Biochemist: Which surface of the target does this nanobody cover?

Structural biologist: A largely helical face of a DUF4817 domain-containing protein from Araneoidea, along with neighboring loops. It mixes hydrophobic side chains with polar and charged ones. All structures and binding effects here come from prediction, with no laboratory measurement behind them.

Biochemist: The target sequence is: MWTPQQKAQCVSWFIETKSDTQVQRNFRTNFQRDPPSRPSIRAWHTSFMSTGSVLHKSGAGRPSTSPENVERIRP

The starting nanobody is: QVQLQESGGGLVQPGGSLTLSCAASGYDTDVLVSGWFRQAPGKENEGVAAINVQKGVQTYADSVKGRFTISRDNAKDTVYLRMNSLKPEDTAIYYCASLSMKTSDSDPVFYWGQGTQVTVSS

This is the structural model for those sequences.
Amino acid sequence: MWTPQQKAQCVSWFIETKSDTQVQRNFRTNFQRDPPSRPSIRAWHTSFMSTGSVLHKSGAGRPSTSPENVERIRP
Amino acid sequence: QVQLQESGGGLVQPGGSLTLSCAASGYDTDVLVSGWFRQAPGKENEGVAAINVQKGVQTYADSVKGRFTISRDNAKDTVYLRMNSLKPEDTAIYYCASLSMKTSDSDPVFYWGQGTQVTVSS
């Protein structure tokens, strides 16, 4: 299971490089481990850009009238 | 903790322009990605634009490419969304968001603002 830190970093690198392969290389360098699959990296980015949900699965709908909206990202 | 406050929303005619701003406070967080999401009535949230903070590289949803521009002023911790050629389907509550992490060992935190309404009436 991938950690929230690893997922968040992959999303940031994919936005930066626009390349799942380069994200894999950055992951190997930064974490010293085998990277996630290219499809996993693309899916995390797509989910993030769709709903922000890759890092935390929320229910349907937007944040309500809460004055502050913070989601913690869990393993 | 970071708080995000959007401003700049309003009512605009089709083809018009708006610039949204998102000011952050509570600066003790390393921001990885800044972005804008929107939620139209009866729809799920969708990502509109994002910027990788370290390199300043932007990405956009296909529906807004060429019309919207995201930018970030790192000195002020402020994110902007310049929206041109607005269409009725751009009508939504727009939320700024921040994906933040102090170190690779800390839990990342995803912050949302309160939202600002953009209405494009035909």

Numbering runs sequentially along each chain, without an antibody scheme. Each round swaps binder residues in the incumbent, the best design so far. What does serine 106 to asparagine do in CDR3?

Structural biologist: Computed binding is essentially unchanged, so the starting design stays. Ser106 makes a backbone hydrogen bond to the target's Gln5, whereas asparagine only grazes it. The binder's Asp107 also loses its hydrogen bond to Gln5, while its Leu99 gains contact with the target's Val11.

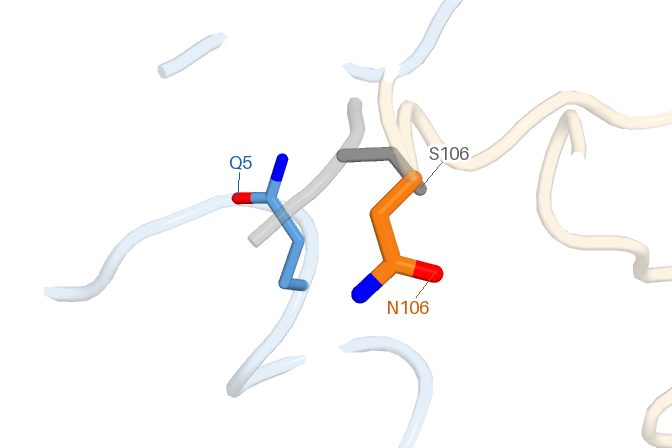
Serine 106 to asparagine beside target Gln5, with the old side chain gray, the new one orange and target residues blue. Each close-up shows one of several predicted models, with close polar atoms joined by dashes; a bond that most other predictions lack is treated as absent in the text.

Biochemist: And threonine 59 to methionine, in CDR2?

Structural biologist: The calculation is indifferent, and threonine stays. It rests on the target's Ile15 and Met49. The longer methionine keeps Ile15 and reaches Phe14, Lys18 and His45 but leaves Met49, so wider reach brings no predicted benefit.

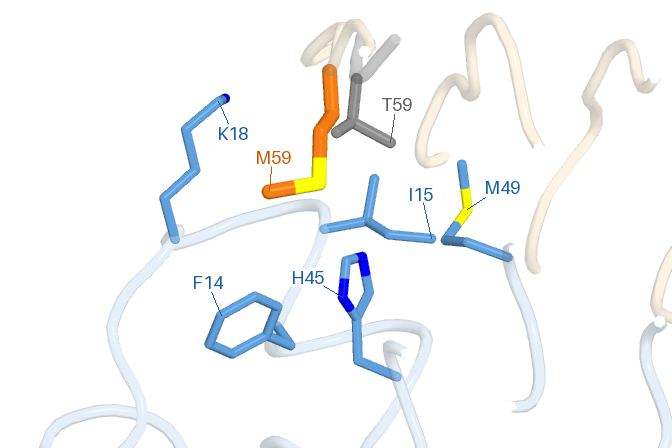
Threonine 59 to methionine with target Phe14, Ile15, Lys18, His45 and Met49.

Biochemist: What about valine 33 to tyrosine in CDR1, with valine 109 to phenylalanine in CDR3?

Structural biologist: That is predicted to impair binding severely and is dropped; no reliable complex emerges. Val33 nestles against the target's Ser12, Ile15 and Phe48, while Val109 only brushes its Val70 and Glu71. I suspect crowding at 33, but either ring could be responsible.

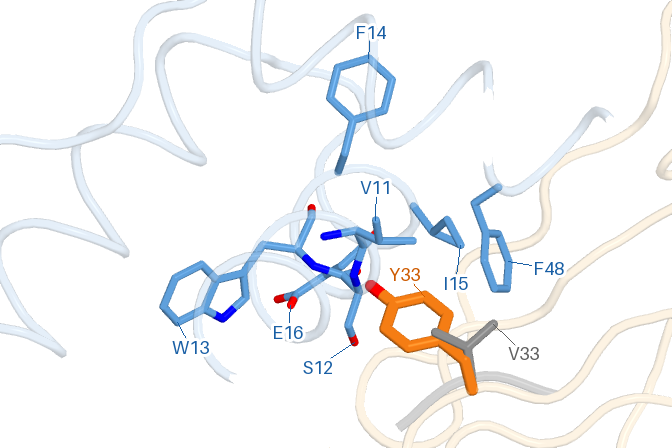
Valine 33 to tyrosine with target Ser12, Ile15, Phe48 and their neighbors.

Biochemist: How does asparagine 52 to serine in CDR2 fare alongside methionine 101 to leucine in CDR3?

Structural biologist: The pair is predicted to improve binding and becomes the incumbent. Asn52 hydrogen-bonds to the target's Ser12 and touches Ile15 and Glu16; serine keeps only the Glu16 contact. Leucine lies against the target's Gln5, as methionine does. The binder's Leu32 gains contact with Ser12, though its Ser106 and Asp107 lose hydrogen bonds to Gln5. A closer fit may outweigh the lost bonds, but neither swap can take sole credit.

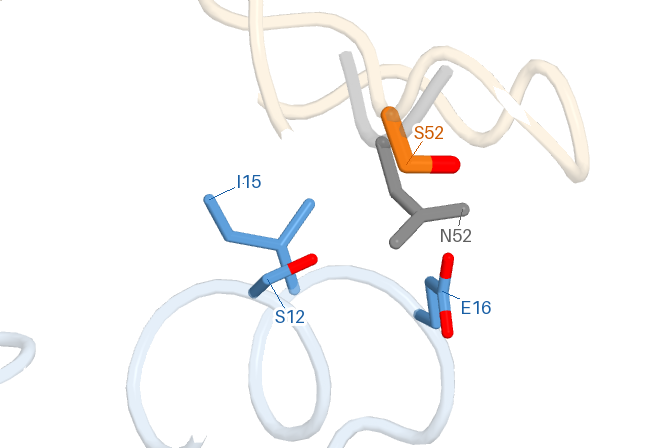
Asparagine 52 to serine with target Ser12, Ile15 and Glu16.

Biochemist: Within CDR2, what of serine 52 to aspartate plus lysine 55 to phenylalanine?

Structural biologist: Computed binding goes down sharply, with no trustworthy pose, and both are discarded. The original residues each touch the target's Glu16. Adding a negative charge beside that carboxylate while removing a positive one plausibly causes repulsion.

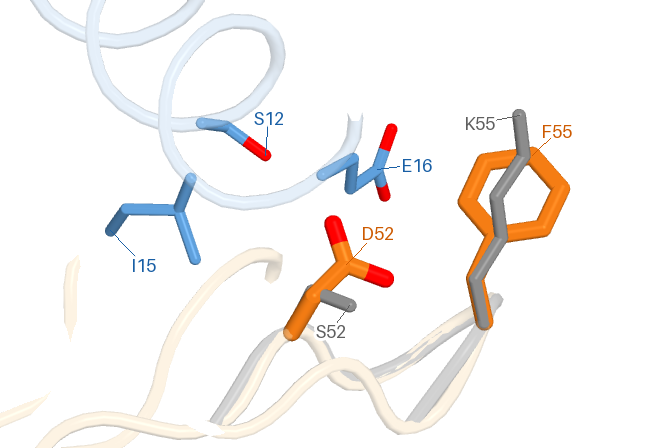
Serine 52 to aspartate and lysine 55 to phenylalanine with target Ser12, Ile15 and Glu16.

Biochemist: And lysine 55 to arginine, with phenylalanine 110 to tryptophan in CDR3?

Structural biologist: They are strongly disfavored by the calculation, which cannot place the binder with confidence, so the incumbent stands. Arginine preserves the charge near the target's Glu16. That makes me suspect the tryptophan, which needs more room than Phe110 occupies against the target's Phe48, though the pairing leaves this unproven.

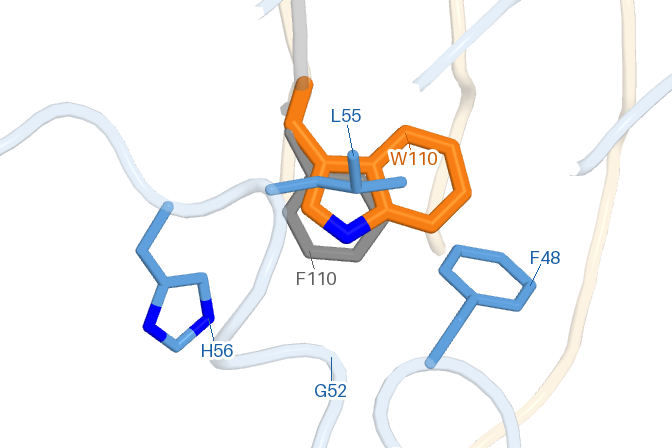
Phenylalanine 110 to tryptophan with target Phe48, Gly52, Leu55 and His56.

Biochemist: What happens with valine 57 to glycine, in CDR2?

Structural biologist: It is expected to help and is carried forward. Valine leans on the target's Glu16, whereas glycine hardly reaches Ile15 or Glu16. The binder shifts: its Pro108 gains contact with the target's Ala8, and its Glu46 loses a backbone hydrogen bond to the target's Ser50. Removing a branched side chain, or loosening the backbone, may let it settle better.

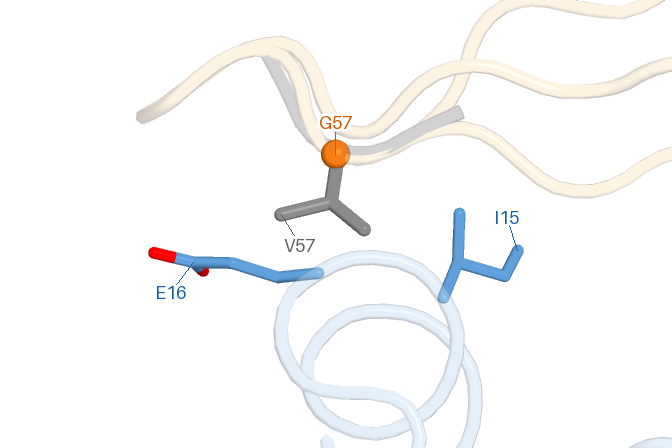
Valine 57 to glycine with target Ile15 and Glu16.

Biochemist: In CDR3, how about leucine 99 to phenylalanine?

Structural biologist: Predicted binding holds level, and leucine remains. The ring extends leucine's contact with the target's Ala8 to Val11 and Phe48, while the binder's Pro108 loses touch with the target's Gln5. This hydrophobic patch seems to accept either size.

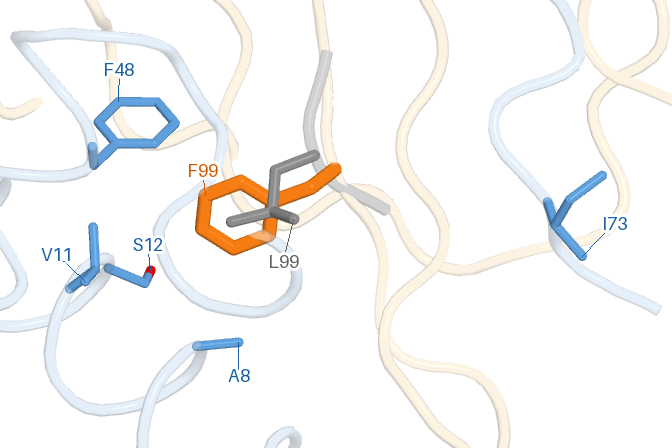
Leucine 99 to phenylalanine with target Ala8, Val11, Ser12, Phe48 and Ile73.

Biochemist: Take glutamine 54 to tyrosine in CDR2, with leucine 101 to glutamine.

Structural biologist: The combination is computed to be unfavorable and is set aside. Tyrosine makes firmer contact with the target's Glu16 than Gln54 does, but Gln101 largely gives up leucine's packing on the target's Gln5. The binder's Leu32 also leaves the target's Ser12. The lost nonpolar packing may be the cost, although the swaps aren't separated.

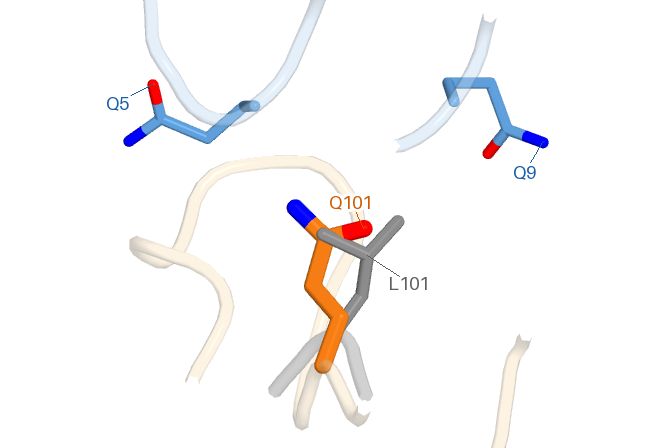
Leucine 101 to glutamine with target Gln5 and Gln9.

Biochemist: What about serine 104 to tyrosine and proline 108 to methionine, both in CDR3?

Structural biologist: They are expected to hurt, and neither is kept. Ser104 skims the target's Gln5, and tyrosine finds no lasting partner. Pro108 fits against the target's Pro4, Gln5 and Ala8, of which methionine retains only Ala8. Proline's compact ring probably supplies both surface fit and loop rigidity.

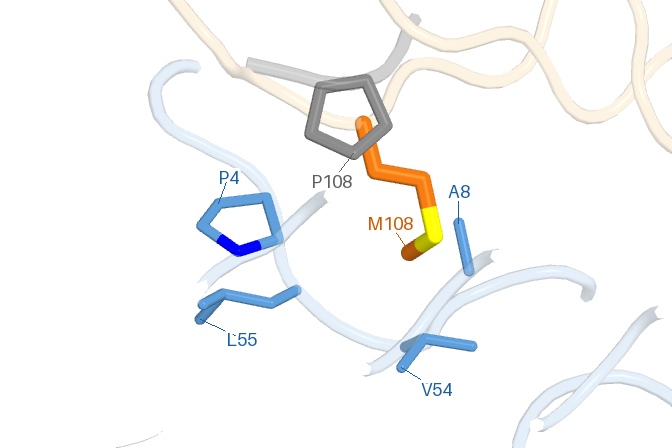
Proline 108 to methionine with target Pro4, Ala8, Val54 and Leu55.

Biochemist: And aspartate 105 to asparagine in that loop?

Structural biologist: It is computed to be neutral, so aspartate stays. Its marginal contact with the target's Gln5 disappears, suggesting that neither the contact nor the charge matters much.

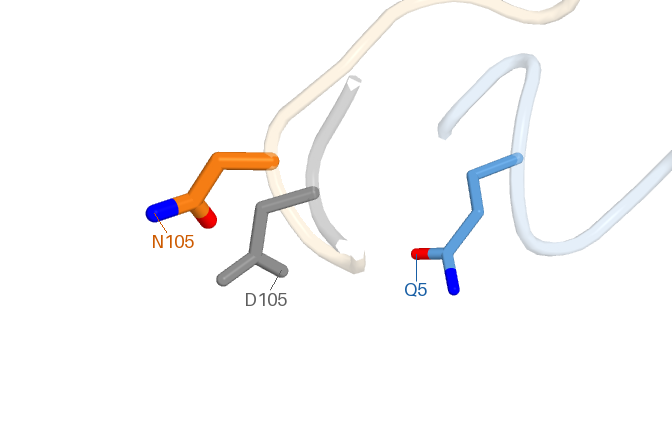
Aspartate 105 to asparagine near target Gln5.

Biochemist: How about serine 52 to isoleucine, with aspartate 107 to serine in CDR3?

Structural biologist: Predicted binding falls steeply, leaving no dependable pose, and the pair is rejected. Ser52 sits against the target's Glu16, where a branched hydrophobic group may fit poorly. Asp107 has no persistent target contact in the incumbent, but it could matter for loop shape.

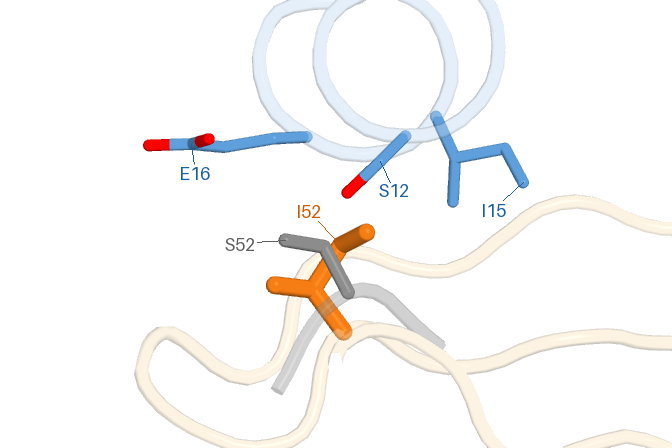
Serine 52 to isoleucine with target Ser12, Ile15 and Glu16.

Biochemist: What if glutamine 54 to arginine accompanies serine 106 to asparagine?

Structural biologist: Together they are favored by the calculation, giving a new incumbent. Asn106 rests on the target's Gln5, which serine only grazes, and the binder's Leu99 picks up the target's Phe48. Arg54 loses glutamine's faint contact with the target's Glu16 and has no stable partner here, though its charge may attract that acid from a distance. Asn106 alone is neutral in the starting design, so the gain may reflect arginine or the changed background.

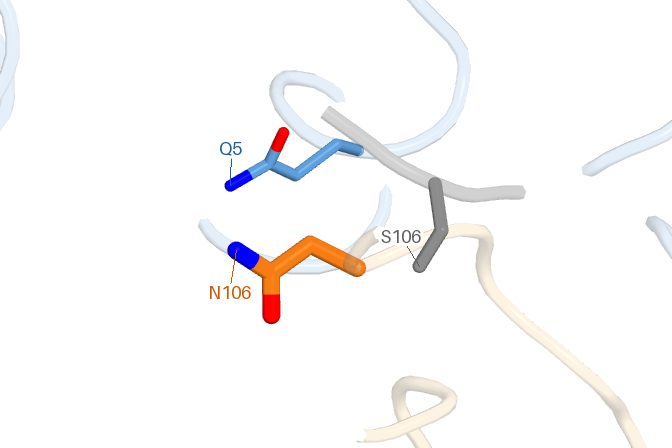
Serine 106 to asparagine beside target Gln5.

Biochemist: What does leucine 101 to proline do?

Structural biologist: Computed binding goes down, so leucine stays. Proline keeps the contact with the target's Gln5 and adds a backbone hydrogen bond to it. As the pose shifts, the binder's Ser52 bonds to the target's Glu16 and its Leu99 reaches Val11, but its Asn106 and Pro108 both leave Gln5. Constraining the backbone here may cost more than the new bonds repay.

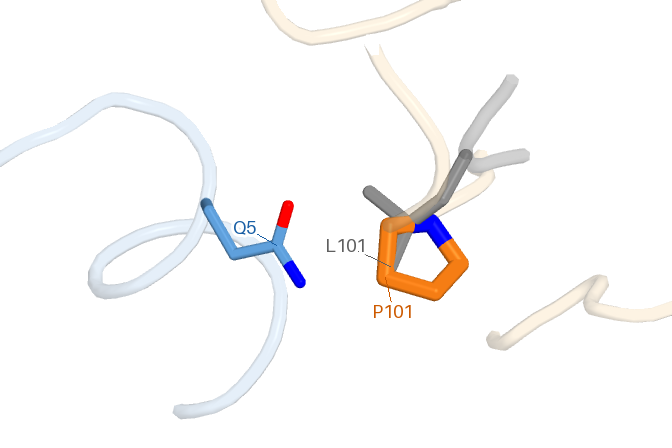
Leucine 101 to proline beside target Gln5.

Biochemist: And valine 33 to tryptophan?

Structural biologist: It is predicted to impair binding drastically, with no credible complex, and valine remains. This swap stands alone, so position 33 is responsible. The space between the target's Ser12, Ile15 and Phe48 appears too tight for a large ring, consistent with the tyrosine round.

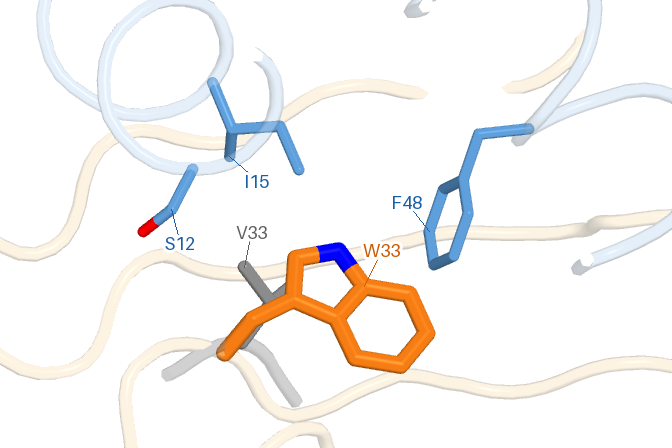
Valine 33 to tryptophan with target Ser12, Ile15 and Phe48.

Biochemist: Consider valine 31 to isoleucine in CDR1, with phenylalanine 110 to methionine.

Structural biologist: That is computed to be favorable, and both join the incumbent. Neither residue at 31 holds a target contact. Methionine covers the target's Phe48 and Gly52 just as phenylalanine does, and the binder's Thr59 gains a hydrogen bond to the target's His45. A flexible chain may fit more easily than a ring, but the contacts don't establish which swap helps.

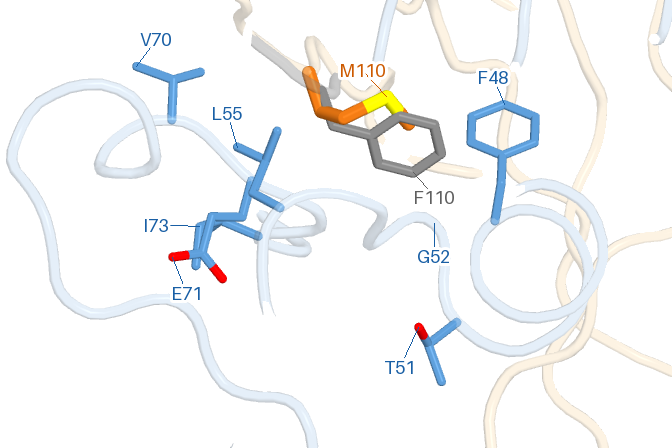
Phenylalanine 110 to methionine with target Phe48, Gly52 and surrounding residues.

Biochemist: What of aspartate 30 to serine in CDR1, plus glutamine 58 to threonine in CDR2?

Structural biologist: Computed binding hardly moves, and the incumbent stays. Position 30 makes no sustained target contact either way, and threonine preserves glutamine's backbone hydrogen bond to the target's Lys18.

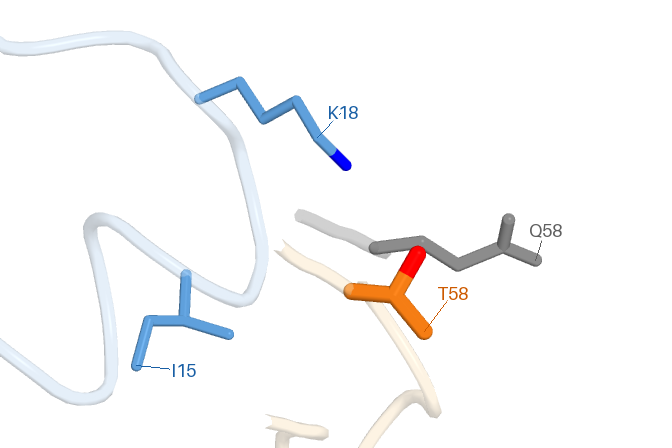
Glutamine 58 to threonine with target Ile15 and Lys18.

Biochemist: And glutamine 58 to threonine by itself?

Structural biologist: Again the prediction is about even, so glutamine is retained. The bond to the target's Lys18 uses the binder's main chain, which probably explains why either side chain serves.

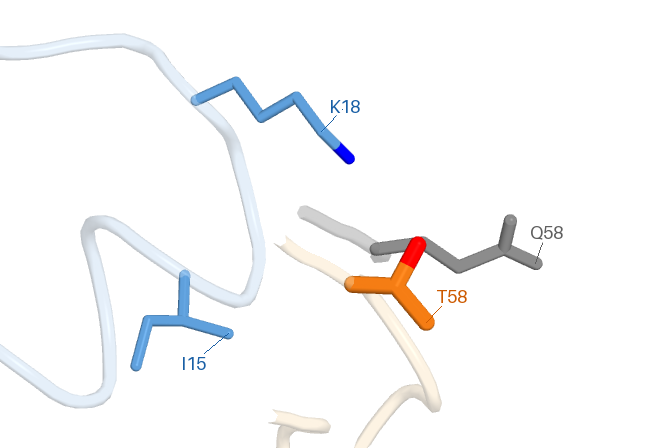
Glutamine 58 to threonine alone, with target Ile15 and Lys18.

Biochemist: Which design comes out best overall?

Structural biologist: The one carrying Ile31, Ser52, Arg54, Gly57, Leu101, Asn106 and Met110. Its predicted binding is far better than the starting design's, and its interface is modelled confidently. In this complex, Arg54 does form a salt bridge with the target's Glu16.

Its sequence is: QVQLQESGGGLVQPGGSLTLSCAASGYDTDILVSGWFRQAPGKENEGVAAISVRKGGQTYADSVKGRFTISRDNAKDTVYLRMNSLKPEDTAIYYCASLSLKTSDNDPVMYWGQGTQVTVSS

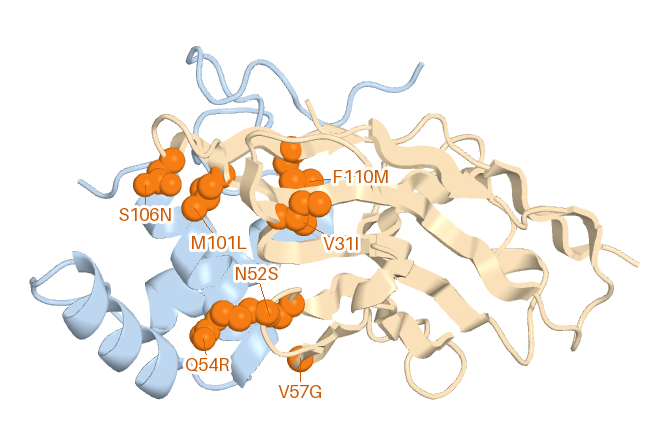
The final complex, with the target pale blue, the binder pale orange and side chains that differ from the start as orange spheres.

Biochemist: So what does this target want from a binder?

Structural biologist: The predictions favor modest hydrophobic side chains over its Ala8, Val11, Ile15 and Phe48, supplied by the binder's Leu32, Val33, Leu99 and Met110 and supported by framework Phe37. Around the target's Gln5, they favor the binder's Leu101, Asn106 and Pro108. Near the target's Glu16, they prefer small binder residues at 52 and 57, with positive charges at 54 and 55. The binder's Thr59 bonds to the target's His45, and its backbone at 47 and 58 holds the target's Met49 and Lys18.

Avoid large rings at binder position 33 and proline at 101. With less certainty, because the swaps come in pairs, avoid aspartate or isoleucine at 52, glutamine at 101, tryptophan at 110 and replacing Pro108. Throughout, the predictions seem to reward an uncrowded fit more than extra contacts or hydrogen bonds.